Fitting an antibody Fv to a YdhG-like protein

The binder, an antibody Fv, covers one face of a helix and two neighboring loops on a YdhG-like domain-containing protein. This surface mixes hydrophobic side chains with charged ones, many of them acidic.

Target sequence: MSDVQAYLDALPSVTRDSIDALRSIVKAAGPDLHESIKWNAPSFALDCEDRITLGVERKGGVRAVLHRGSKRVEDHFTFDDPDGLAKWPSPDRGVLIFADASAVNANRQSLKILFTRWLEATH

Starting design: VH: DVKLVESGGGLVKLGGSLKLSCAASGFEFLLYSMSWVRQTPEKRLELVATIGVSGNTTYHPDTMKGRFTISRDNAKNTLYLQMSSLKSEDTALYYCARVSLFRGLAMDYWGQGTTLTVSS VL: DVVMTQTPLSLPVSLGDPASISCRSSQSVVNKNGINYLHWYLQKPGQSPKLLIYKASNRASGVPDKFSGSGSGTDFTLKISRVEAEDQGVYFCSQSLQNPYTFGGGTKLEIK

Here is the predicted structure of the unmutated complex.
Amino acid sequence: MSDVQAYLDALPSVTRDSIDALRSIVKAAGPDLHESIKWNAPSFALDCEDRITLGVERKGGVRAVLHRGSKRVEDHFTFDDPDGLAKWPSPDRGVLIFADASAVNANRQSLKILFTRWLEATH
Amino acid sequence: DVKLVESGGGLVKLGGSLKLSCAASGFEFLLYSMSWVRQTPEKRLELVATIGVSGNTTYHPDTMKGRFTISRDNAKNTLYLQMSSLKSEDTALYYCARVSLFRGLAMDYWGQGTTLTVSS
Amino acid sequence: DVVMTQTPLSLPVSLGDPASISCRSSQSVVNKNGINYLHWYLQKPGQSPKLLIYKASNRASGVPDKFSGSGSGTDFTLKISRVEAEDQGVYFCSQSLQNPYTFGGGTKLEIK
């Protein structure tokens, strides 16, 4: 049993469905991403750099975090989110929050495009 | 099976214009960056342009800048190269290539190419 | 631009013998995580290029294990353990760390 499967097995079924919906979209955007548990949640790495990390919200929702890993790089990075799918506490950190799997899947195509663009911009 | 088919090449006069197309099939086109690469009569390979998955991010080498424009139509699974102000050194076989982010931006599939000849 | 220099330009090889092709870049093609953005392509006579090796040492799908890549930074090598007739063509190295992506001048491998 992988660490990711153990994480999923420990979730309530509604939350697991929501995390699995996000995982499905991330995998569709980046089929060769390496998935592992980082920061107590599924995290997806491109070339050993974590770029998309999932999580559970305190009120039962789920999140996806777009980021450039734990190492800080001072540069003039910019990224456009024209559909406003994420909140951006910094130019290189985007936080998407969803109440459930239905909300995730309602945005499936837009999320797939956003995640693919994120991976492209941050490789 | 991944398939890339270029078209639109031909004979064009100096200073002329031409638009190349590349029809893609066998993969989810909107998820891949794409490129145009040309092979000169001396058999050298040169990047002509790259384009990101959404079509919003492009790169053109300085020698093509202002003369060539890469674009894509994700609804039609088609990549384009608009060429203008053509010079004799633009004579080449033009390839469409798929860029693989996970293979280090290697061009993992190439079309058969379409030939552009620029005459005086 | 990153200049890619291949040697030799022409490589006649006896059938069944090994072959080795060198590629040198004018600048490092290694990113901050140690990933070499160096690739090898084979263009067989009358065909378009095909990806052979990516990230210096990884074989593309369907590429036989007689092909191996090695090297890091600025110096890279492609080796073919036993050359067969279907291996004839022009081998190109390429870097994708910096735009424009650039290609070596090619090495023509022929059975003598």
């Amino acid at each position: 049993m992988s660490d990711v499967q153990a994480y999923l097995d420990a979730l309530p079924s509604v939350t697991r469905d929501s995390i699995d919906a996000l995982r499905s979209i991330v995998k569709a955007a980046g089929p060769d991403l390496h998935e592992s548990i980082k920061w107590n949640a599924p995290s997806f790495a491109l070339d050993c750099e974590d770029r998309i990390t999932l999580g559970v919200e305190r009120k039962g929702g789920v999140r996806a975090v777009l980021h450039r890993g734990s190492k800080r790089v001072e540069d003039h990075f910019t990224f456009d989110d024209p559909d406003g799918l994420a909140k951006w506490p910094s130019p290189d950190r985007g936080v998407l929050i969803f109440a459930d799997a239905s909300a995730v899947n309602a945005n499936r195509q837009s999320l797939k495009i956003l995640f693919t663009r994120w991976l492209e911009a941050t490789h | 099976d991944v398939k890339l088919v270029e078209s639109g090449g031909g004979l064009v006069k100096l200073g002329g214009s031409l638009k190349l197309s590349c029809a893609a099939s066998g993969f989810e086109f909107l998820l891949y960056s794409m490129s145009w690469v040309r092979q000169t009569p001396e058999k050298r390979l040169e990047l002509v342009a790259t384009i990101g998955v959404s079509g919003n991010t492009t790169y053109h080498p300085d020698t093509m800048k202002g003369r060539f424009t890469i674009s894509r139509d994700n609804a039609k699974n088609t990549l384009y190269l608009q060429m203008s102000s053509l010079k004799s050194e633009d004579t080449a076989l033009y390839y469409c290539a798929r860029v693989s982010l996970f293979r280090g931006l290697a061009m993992d599939y190439w079309g058969q190419g379409t030939t552009l000849t620029v005459s005086s | 631009d990153v200049v890619m220099t291949q040697t030799p330009l022409s490589l006649p090889v006896s059938l069944g013998d090994p072959a080795s092709i060198s590629c040198r870049s004018s600048q490092s093609v290694v990113n901050k995580n140690g990933i070499n953005y160096l690739h090898w392509y084979l263009q067989k006579p009358g065909q378009s290029p095909k990806l052979l090796i990516y990230k210096a040492s990884n074989r593309a799908s369907g590429v036989p294990d007689k092909f191996s890549g090695s090297g890091s930074g600025t110096d890279f090598t492609l080796k073919i353990s036993r050359v067969e007739a279907e291996d004839q063509g022009v081998y190109f190295c390429s870097q994708s760390l910096q735009n424009p992506y650039t290609f070596g001048g090619g090495t023509k491998l022929e059975i003598k």

Binder residues are marked VH or VL, and unmarked residues belong to the target. Numbering runs sequentially along each chain. Initially, VH covers the helix from Lys112 to Glu120 and reaches the loop around Leu33, while VL meets Asp47 and Glu49. All structures and outcomes here are computed, not measured.

1. What happens with proline in place of VL Lys32 and tyrosine in place of VL Lys55? Prediction: this design is far less likely to bind than the start, which remains the current lead. VL Lys55 in CDR-L2 normally forms a salt bridge with Asp47, and VL Lys32 in CDR-L1 grazes Glu49. Removing positive charges beside these acids may hurt, but the model cannot place the mutant reliably.

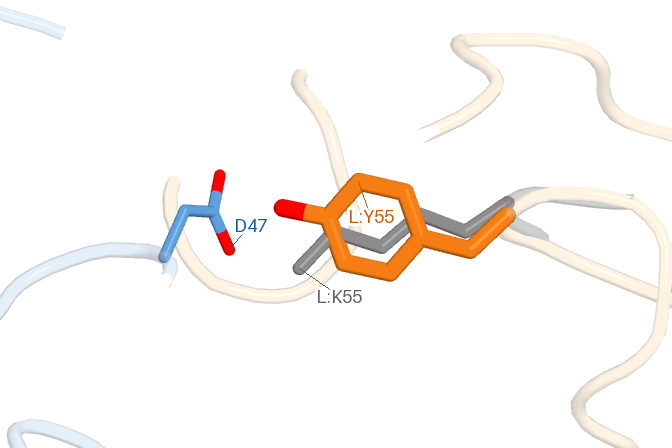
Tyrosine in place of VL Lys55 near Asp47, overlaid on the earlier pose, with the old side chain gray, the new orange and the target blue. The close-ups each come from a single predicted structure, whose polar contacts are dashed; the text counts only contacts that most of the models share.

2. What does lysine in place of VL Asn99 do? Prediction: binding is more likely, and this becomes the current lead. Neither side chain at this CDR-L3 position steadily touches the target. VL Asn33 gains contact with Cys48, so the benefit may be indirect.

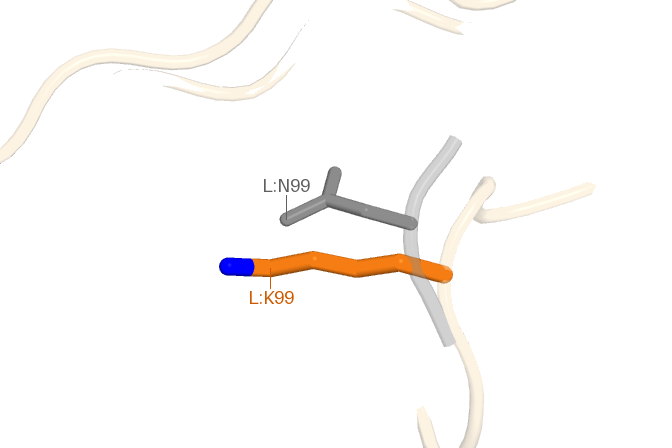
Lysine in place of VL Asn99, with no target residue close enough to draw.

3. How about lysine in place of VH Gly52 and histidine in place of VL Asn33? Prediction: the pair is far less likely to bind and is dropped. In the current lead, VH Gly52 in CDR-H2 skims Glu120, while VL Asn33 in CDR-L1 touches Cys48 and hydrogen-bonds to Glu49. With no dependable mutant structure, the cause is unclear.

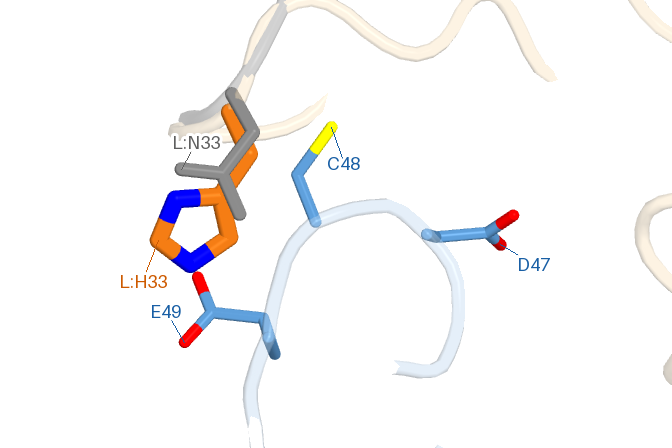
Histidine in place of VL Asn33, overlaid on the earlier pose beside Asp47, Cys48 and Glu49.

4. What follows from glutamine in place of VH Leu105 and methionine in place of VL Asn33? Prediction: binding becomes far less likely, so neither stays. VH Leu105 in CDR-H3 rests against His123, and methionine cannot reproduce the asparagine's hydrogen bond to Glu49. Either change could matter, and the new contacts are uncertain.

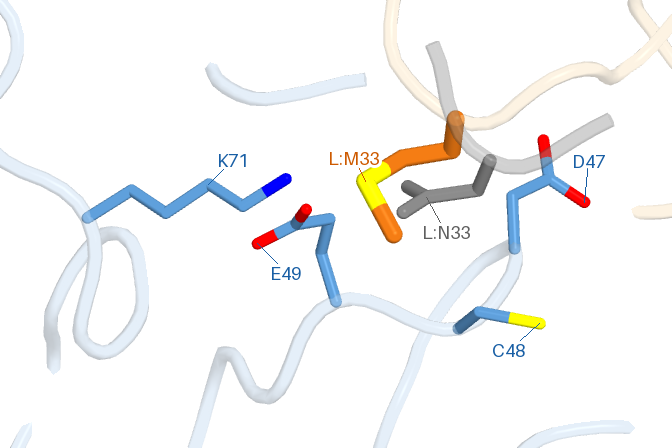
Methionine in place of VL Asn33, with Asp47, Cys48, Glu49 and Lys71.

5. What about phenylalanine in place of VL Tyr37? Prediction: this design is less likely to bind, and the current lead stands. The CDR-L1 tyrosine hydrogen-bonds to Asp47 and leans on His123, whereas phenylalanine only brushes Asp47. The missing hydroxyl probably explains the cost.

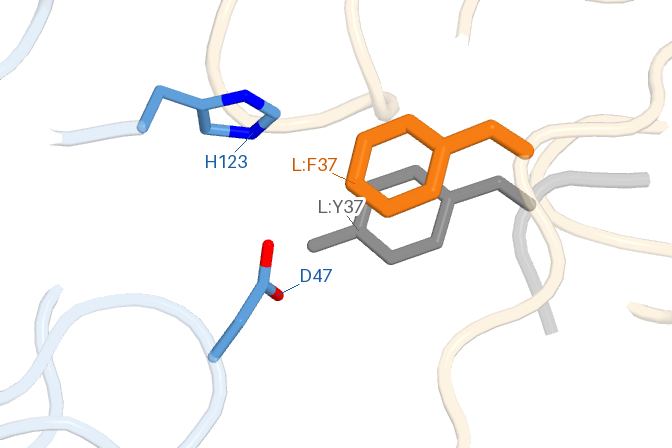
Phenylalanine in place of VL Tyr37, with Asp47 and His123.

6. How do proline in place of VH Ser33 and tyrosine in place of VH Leu101 fare? Prediction: they make binding far less likely and are discarded. VH Ser33 in CDR-H1 hydrogen-bonds to Glu120, and VH Leu101 in CDR-H3 nestles among Leu46, Leu119, Glu120 and His123. Proline might distort its loop, or tyrosine might crowd that site, but no reliable structure emerges.

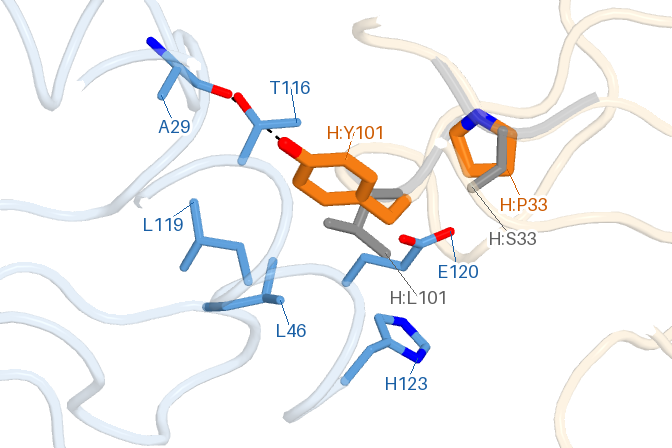
Proline in place of VH Ser33 and tyrosine in place of VH Leu101, near Leu46, Leu119, Glu120 and His123.

7. What does tyrosine in place of VH Glu28 bring? Prediction: the design is far less likely to bind, so glutamate stays. This CDR-H1 acid forms a salt bridge with Lys112, which neutral tyrosine cannot do. Although the mutant's placement is uncertain, the charge pair appears important.

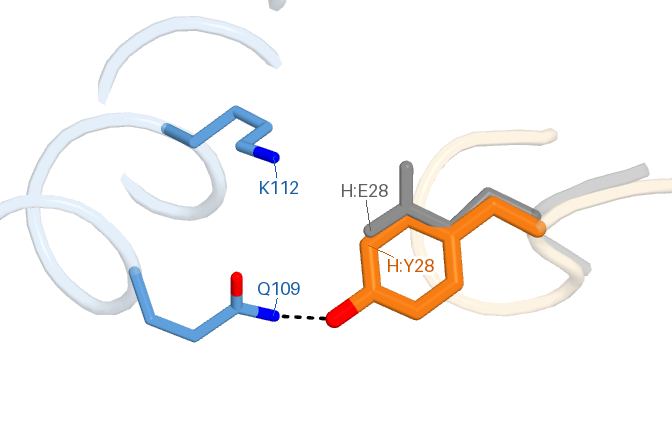
Tyrosine in place of VH Glu28, with Gln109 and Lys112.

8. What happens with glutamate in place of VH Leu30 and lysine in place of VH Gly52? Prediction: binding is more likely, and both mutations carry forward. In CDR-H1, VH position 30 trades packing against Ile113 for a hydrogen bond to Gln109. VH Lys52 lies against Glu120, plausibly helped by opposite charges, and VH Ser54 gains a backbone hydrogen bond to that acid. The two contributions cannot be separated.

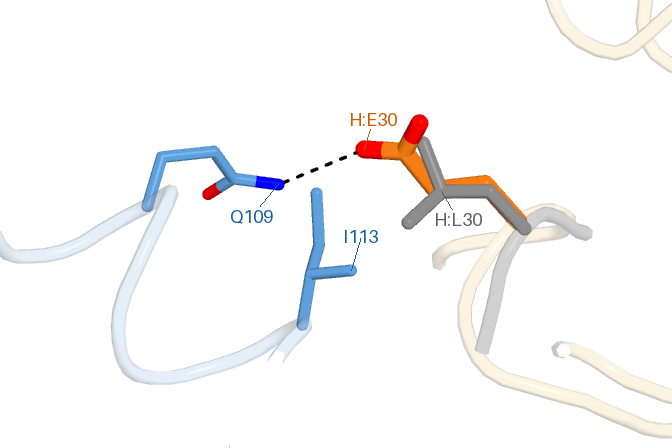
Glutamate in place of VH Leu30, with Gln109 and Ile113.

9. How about serine in place of VH Thr58 and histidine in place of VL Asn33? Prediction: more likely to bind, this design becomes the current lead. VH position 58 in CDR-H2 has no steady contact before or after. Histidine keeps the Cys48 contact and Glu49 hydrogen bond, and adds packing against Glu49. Both mutations from design 3 are now present, suggesting that their effect depends on the surrounding sequence.

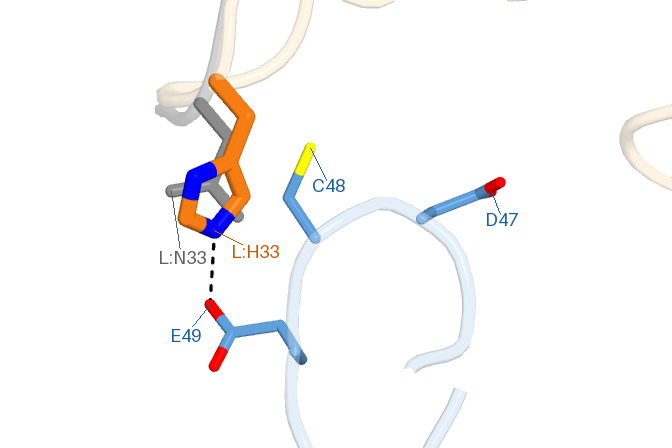
Histidine in place of VL Asn33, with Asp47, Cys48 and Glu49.

10. What comes of proline in place of VH Leu101 and phenylalanine in place of VL Tyr37? Prediction: binding is less likely, and the pair is set aside. Proline touches Glu120 and His123 but misses Leu46 and Leu119, while phenylalanine loses the Asp47 hydrogen bond. Elsewhere, VH Glu30 loses its bond to Gln109. These losses may outweigh gains such as a salt bridge between VH Lys52 and Glu120.

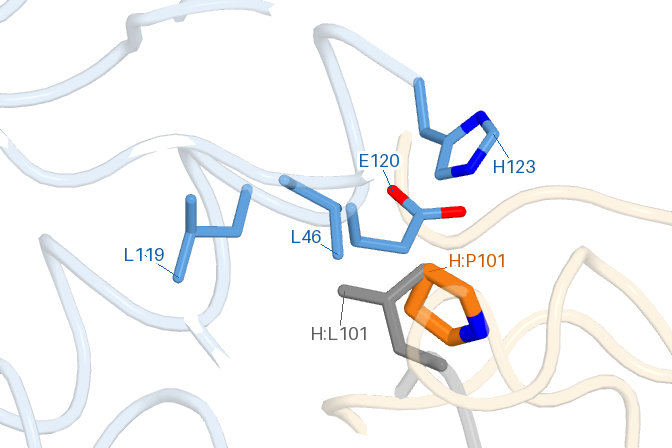
Proline in place of VH Leu101, with Leu46, Leu119, Glu120 and His123.

11. What does alanine in place of VH Ser33 do? Prediction: it makes binding more likely and joins the current lead. Serine's hydrogen bond to Glu120 gives way to a faint contact, while VH Leu31 settles against Thr116. Perhaps the hydroxyl is dispensable because CDR-H2 already engages Glu120.

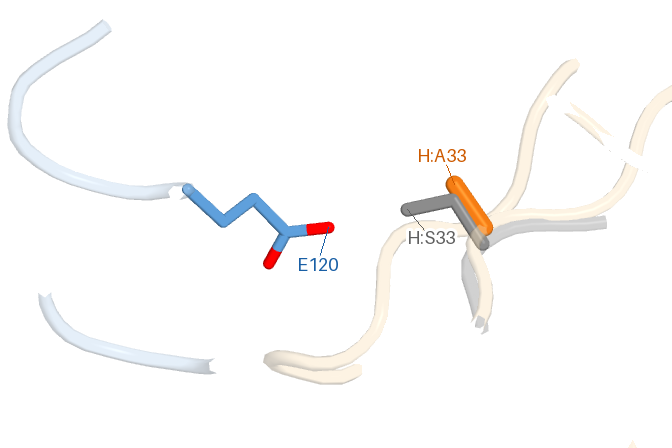
Alanine in place of VH Ser33, beside Glu120.

12. What about asparagine back in place of VL His33? Prediction: binding is about as likely as before, and histidine stays. Both residues touch Cys48 and hydrogen-bond to Glu49. Asparagine exchanges packing against Glu49 for a bond to the Asp47 backbone, apparently an even trade.

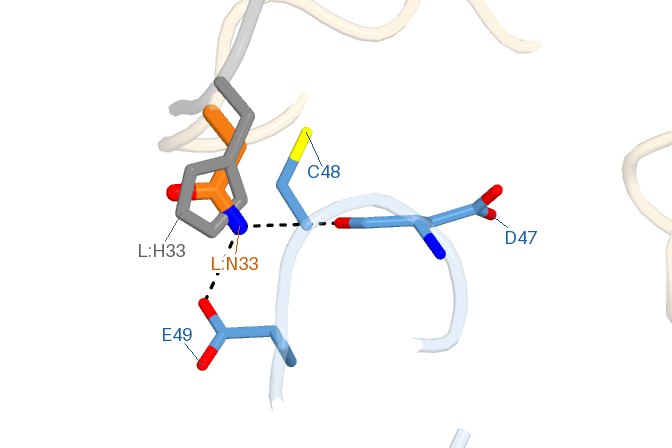
Asparagine in place of VL His33, with Asp47, Cys48 and Glu49.

13. How does tyrosine in place of VH Lys52 fare? Prediction: this design is far less likely to bind and is dropped. Both side chains contact Glu120, but VH Leu31 loses touch with Thr116. The lost positive charge or the bulky ring may be responsible.

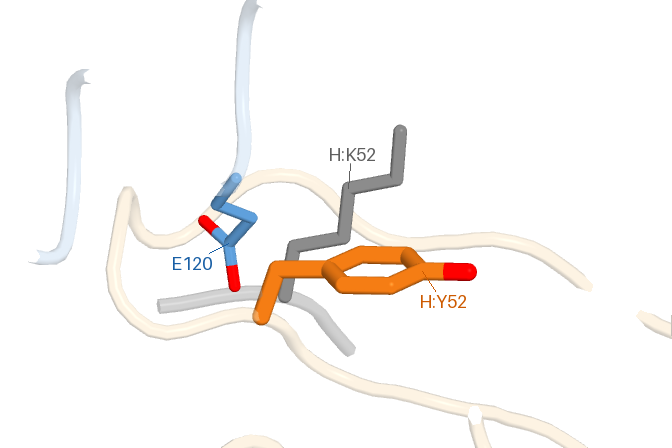
Tyrosine in place of VH Lys52, beside Glu120.

14. And arginine in place of VH Lys52? Prediction: binding is less likely, so lysine remains. Arginine keeps both the charge and the Glu120 contact, so the contacts do not explain the decline. Its broader tip may fit less comfortably.

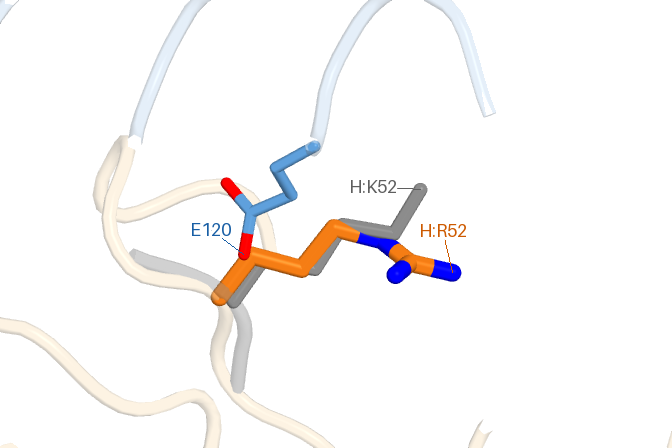
Arginine in place of VH Lys52, beside Glu120.

15. What follows from histidine in place of VH Arg103 and alanine in place of VL His33? Prediction: the pair is far less likely to bind, and the current lead stands. VH position 103 in CDR-H3 loses its light touch on Asp32. Alanine gives up the Glu49 hydrogen bond, and VL Lys32 loses its salt bridge to the same acid. Releasing Glu49 is a plausible cause, though neither mutation is tested alone.

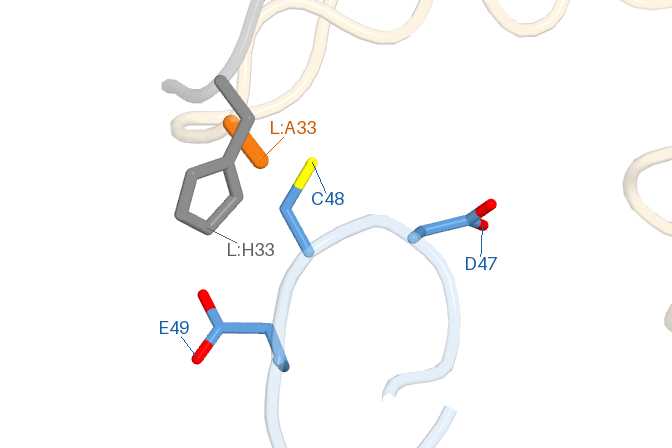
Alanine in place of VL His33, with Asp47, Cys48 and Glu49.

16. What happens with threonine in place of VH Phe102 and phenylalanine in place of VL Tyr37? Prediction: binding is more likely, and both are kept. In CDR-H3, threonine gives up Asp32, Leu46 and Leu119 but still touches Gly30, Pro31 and Leu33, adding a hydrogen bond to the Pro31 backbone. VL Phe37 retains His123 without the Asp47 bond. Design 5 hints that threonine supplies the gain, but its background differs, so this remains unsettled.

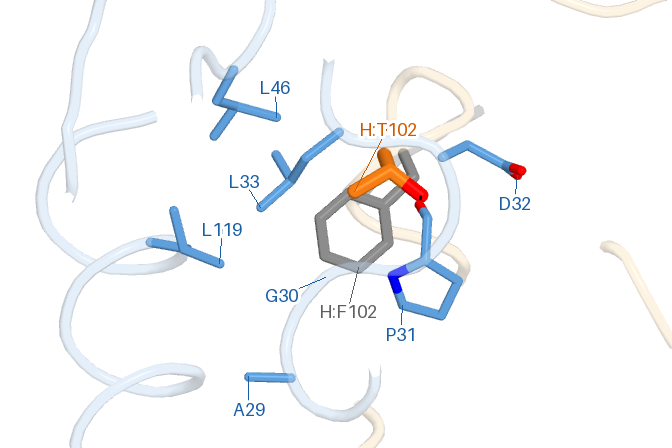
Threonine in place of VH Phe102, near Gly30, Pro31, Asp32, Leu33, Leu46 and Leu119.

Design 16 is the best overall. By the model, it is far more likely to bind than the start, and its interface is confidently predicted.

Final design: VH: DVKLVESGGGLVKLGGSLKLSCAASGFEFELYAMSWVRQTPEKRLELVATIKVSGNTSYHPDTMKGRFTISRDNAKNTLYLQMSSLKSEDTALYYCARVSLTRGLAMDYWGQGTTLTVSS VL: DVVMTQTPLSLPVSLGDPASISCRSSQSVVNKHGINFLHWYLQKPGQSPKLLIYKASNRASGVPDKFSGSGSGTDFTLKISRVEAEDQGVYFCSQSLQKPYTFGGGTKLEIK

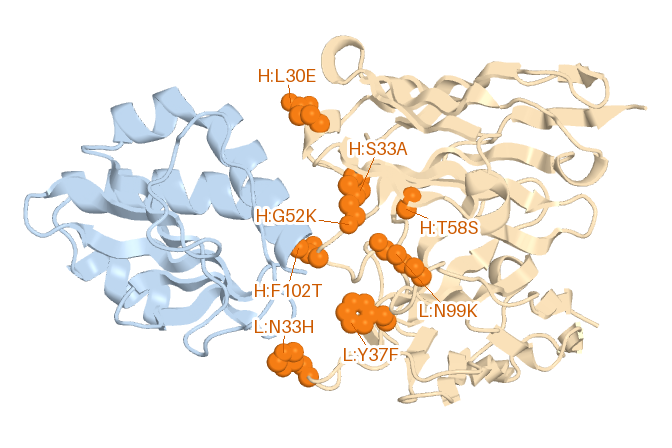
The final complex, with the target pale blue, the binder pale orange and side chains that differ from the start as orange spheres.

Along the target's helix, the predictions favor acidic VH Glu28 facing Lys112, with VH Glu30 accepting a hydrogen bond from Gln109. Around Glu120, they favor lysine at VH 52, a small alanine at VH 33 and backbone hydrogen bonds from VH Val53 and VH Ser54. The best design keeps hydrophobic VH Leu101 against Leu46 and Leu119, sets VH Leu105 and VL Phe37 against His123, and offers small, polar VH Thr102 to the Pro31 backbone.

At the acidic loops, the favored arrangement pairs VH Arg103 with Asp32, VL Lys55 with Asp47 and VL Lys32 with Glu49, while histidine or asparagine at VL 33 donates a hydrogen bond to Glu49. The predictions argue against tyrosine at VH 28 and tyrosine or arginine at VH 52. On the weaker evidence of paired mutations, they also discourage replacing VH Leu101, removing those VL lysines or making VL 33 nonpolar.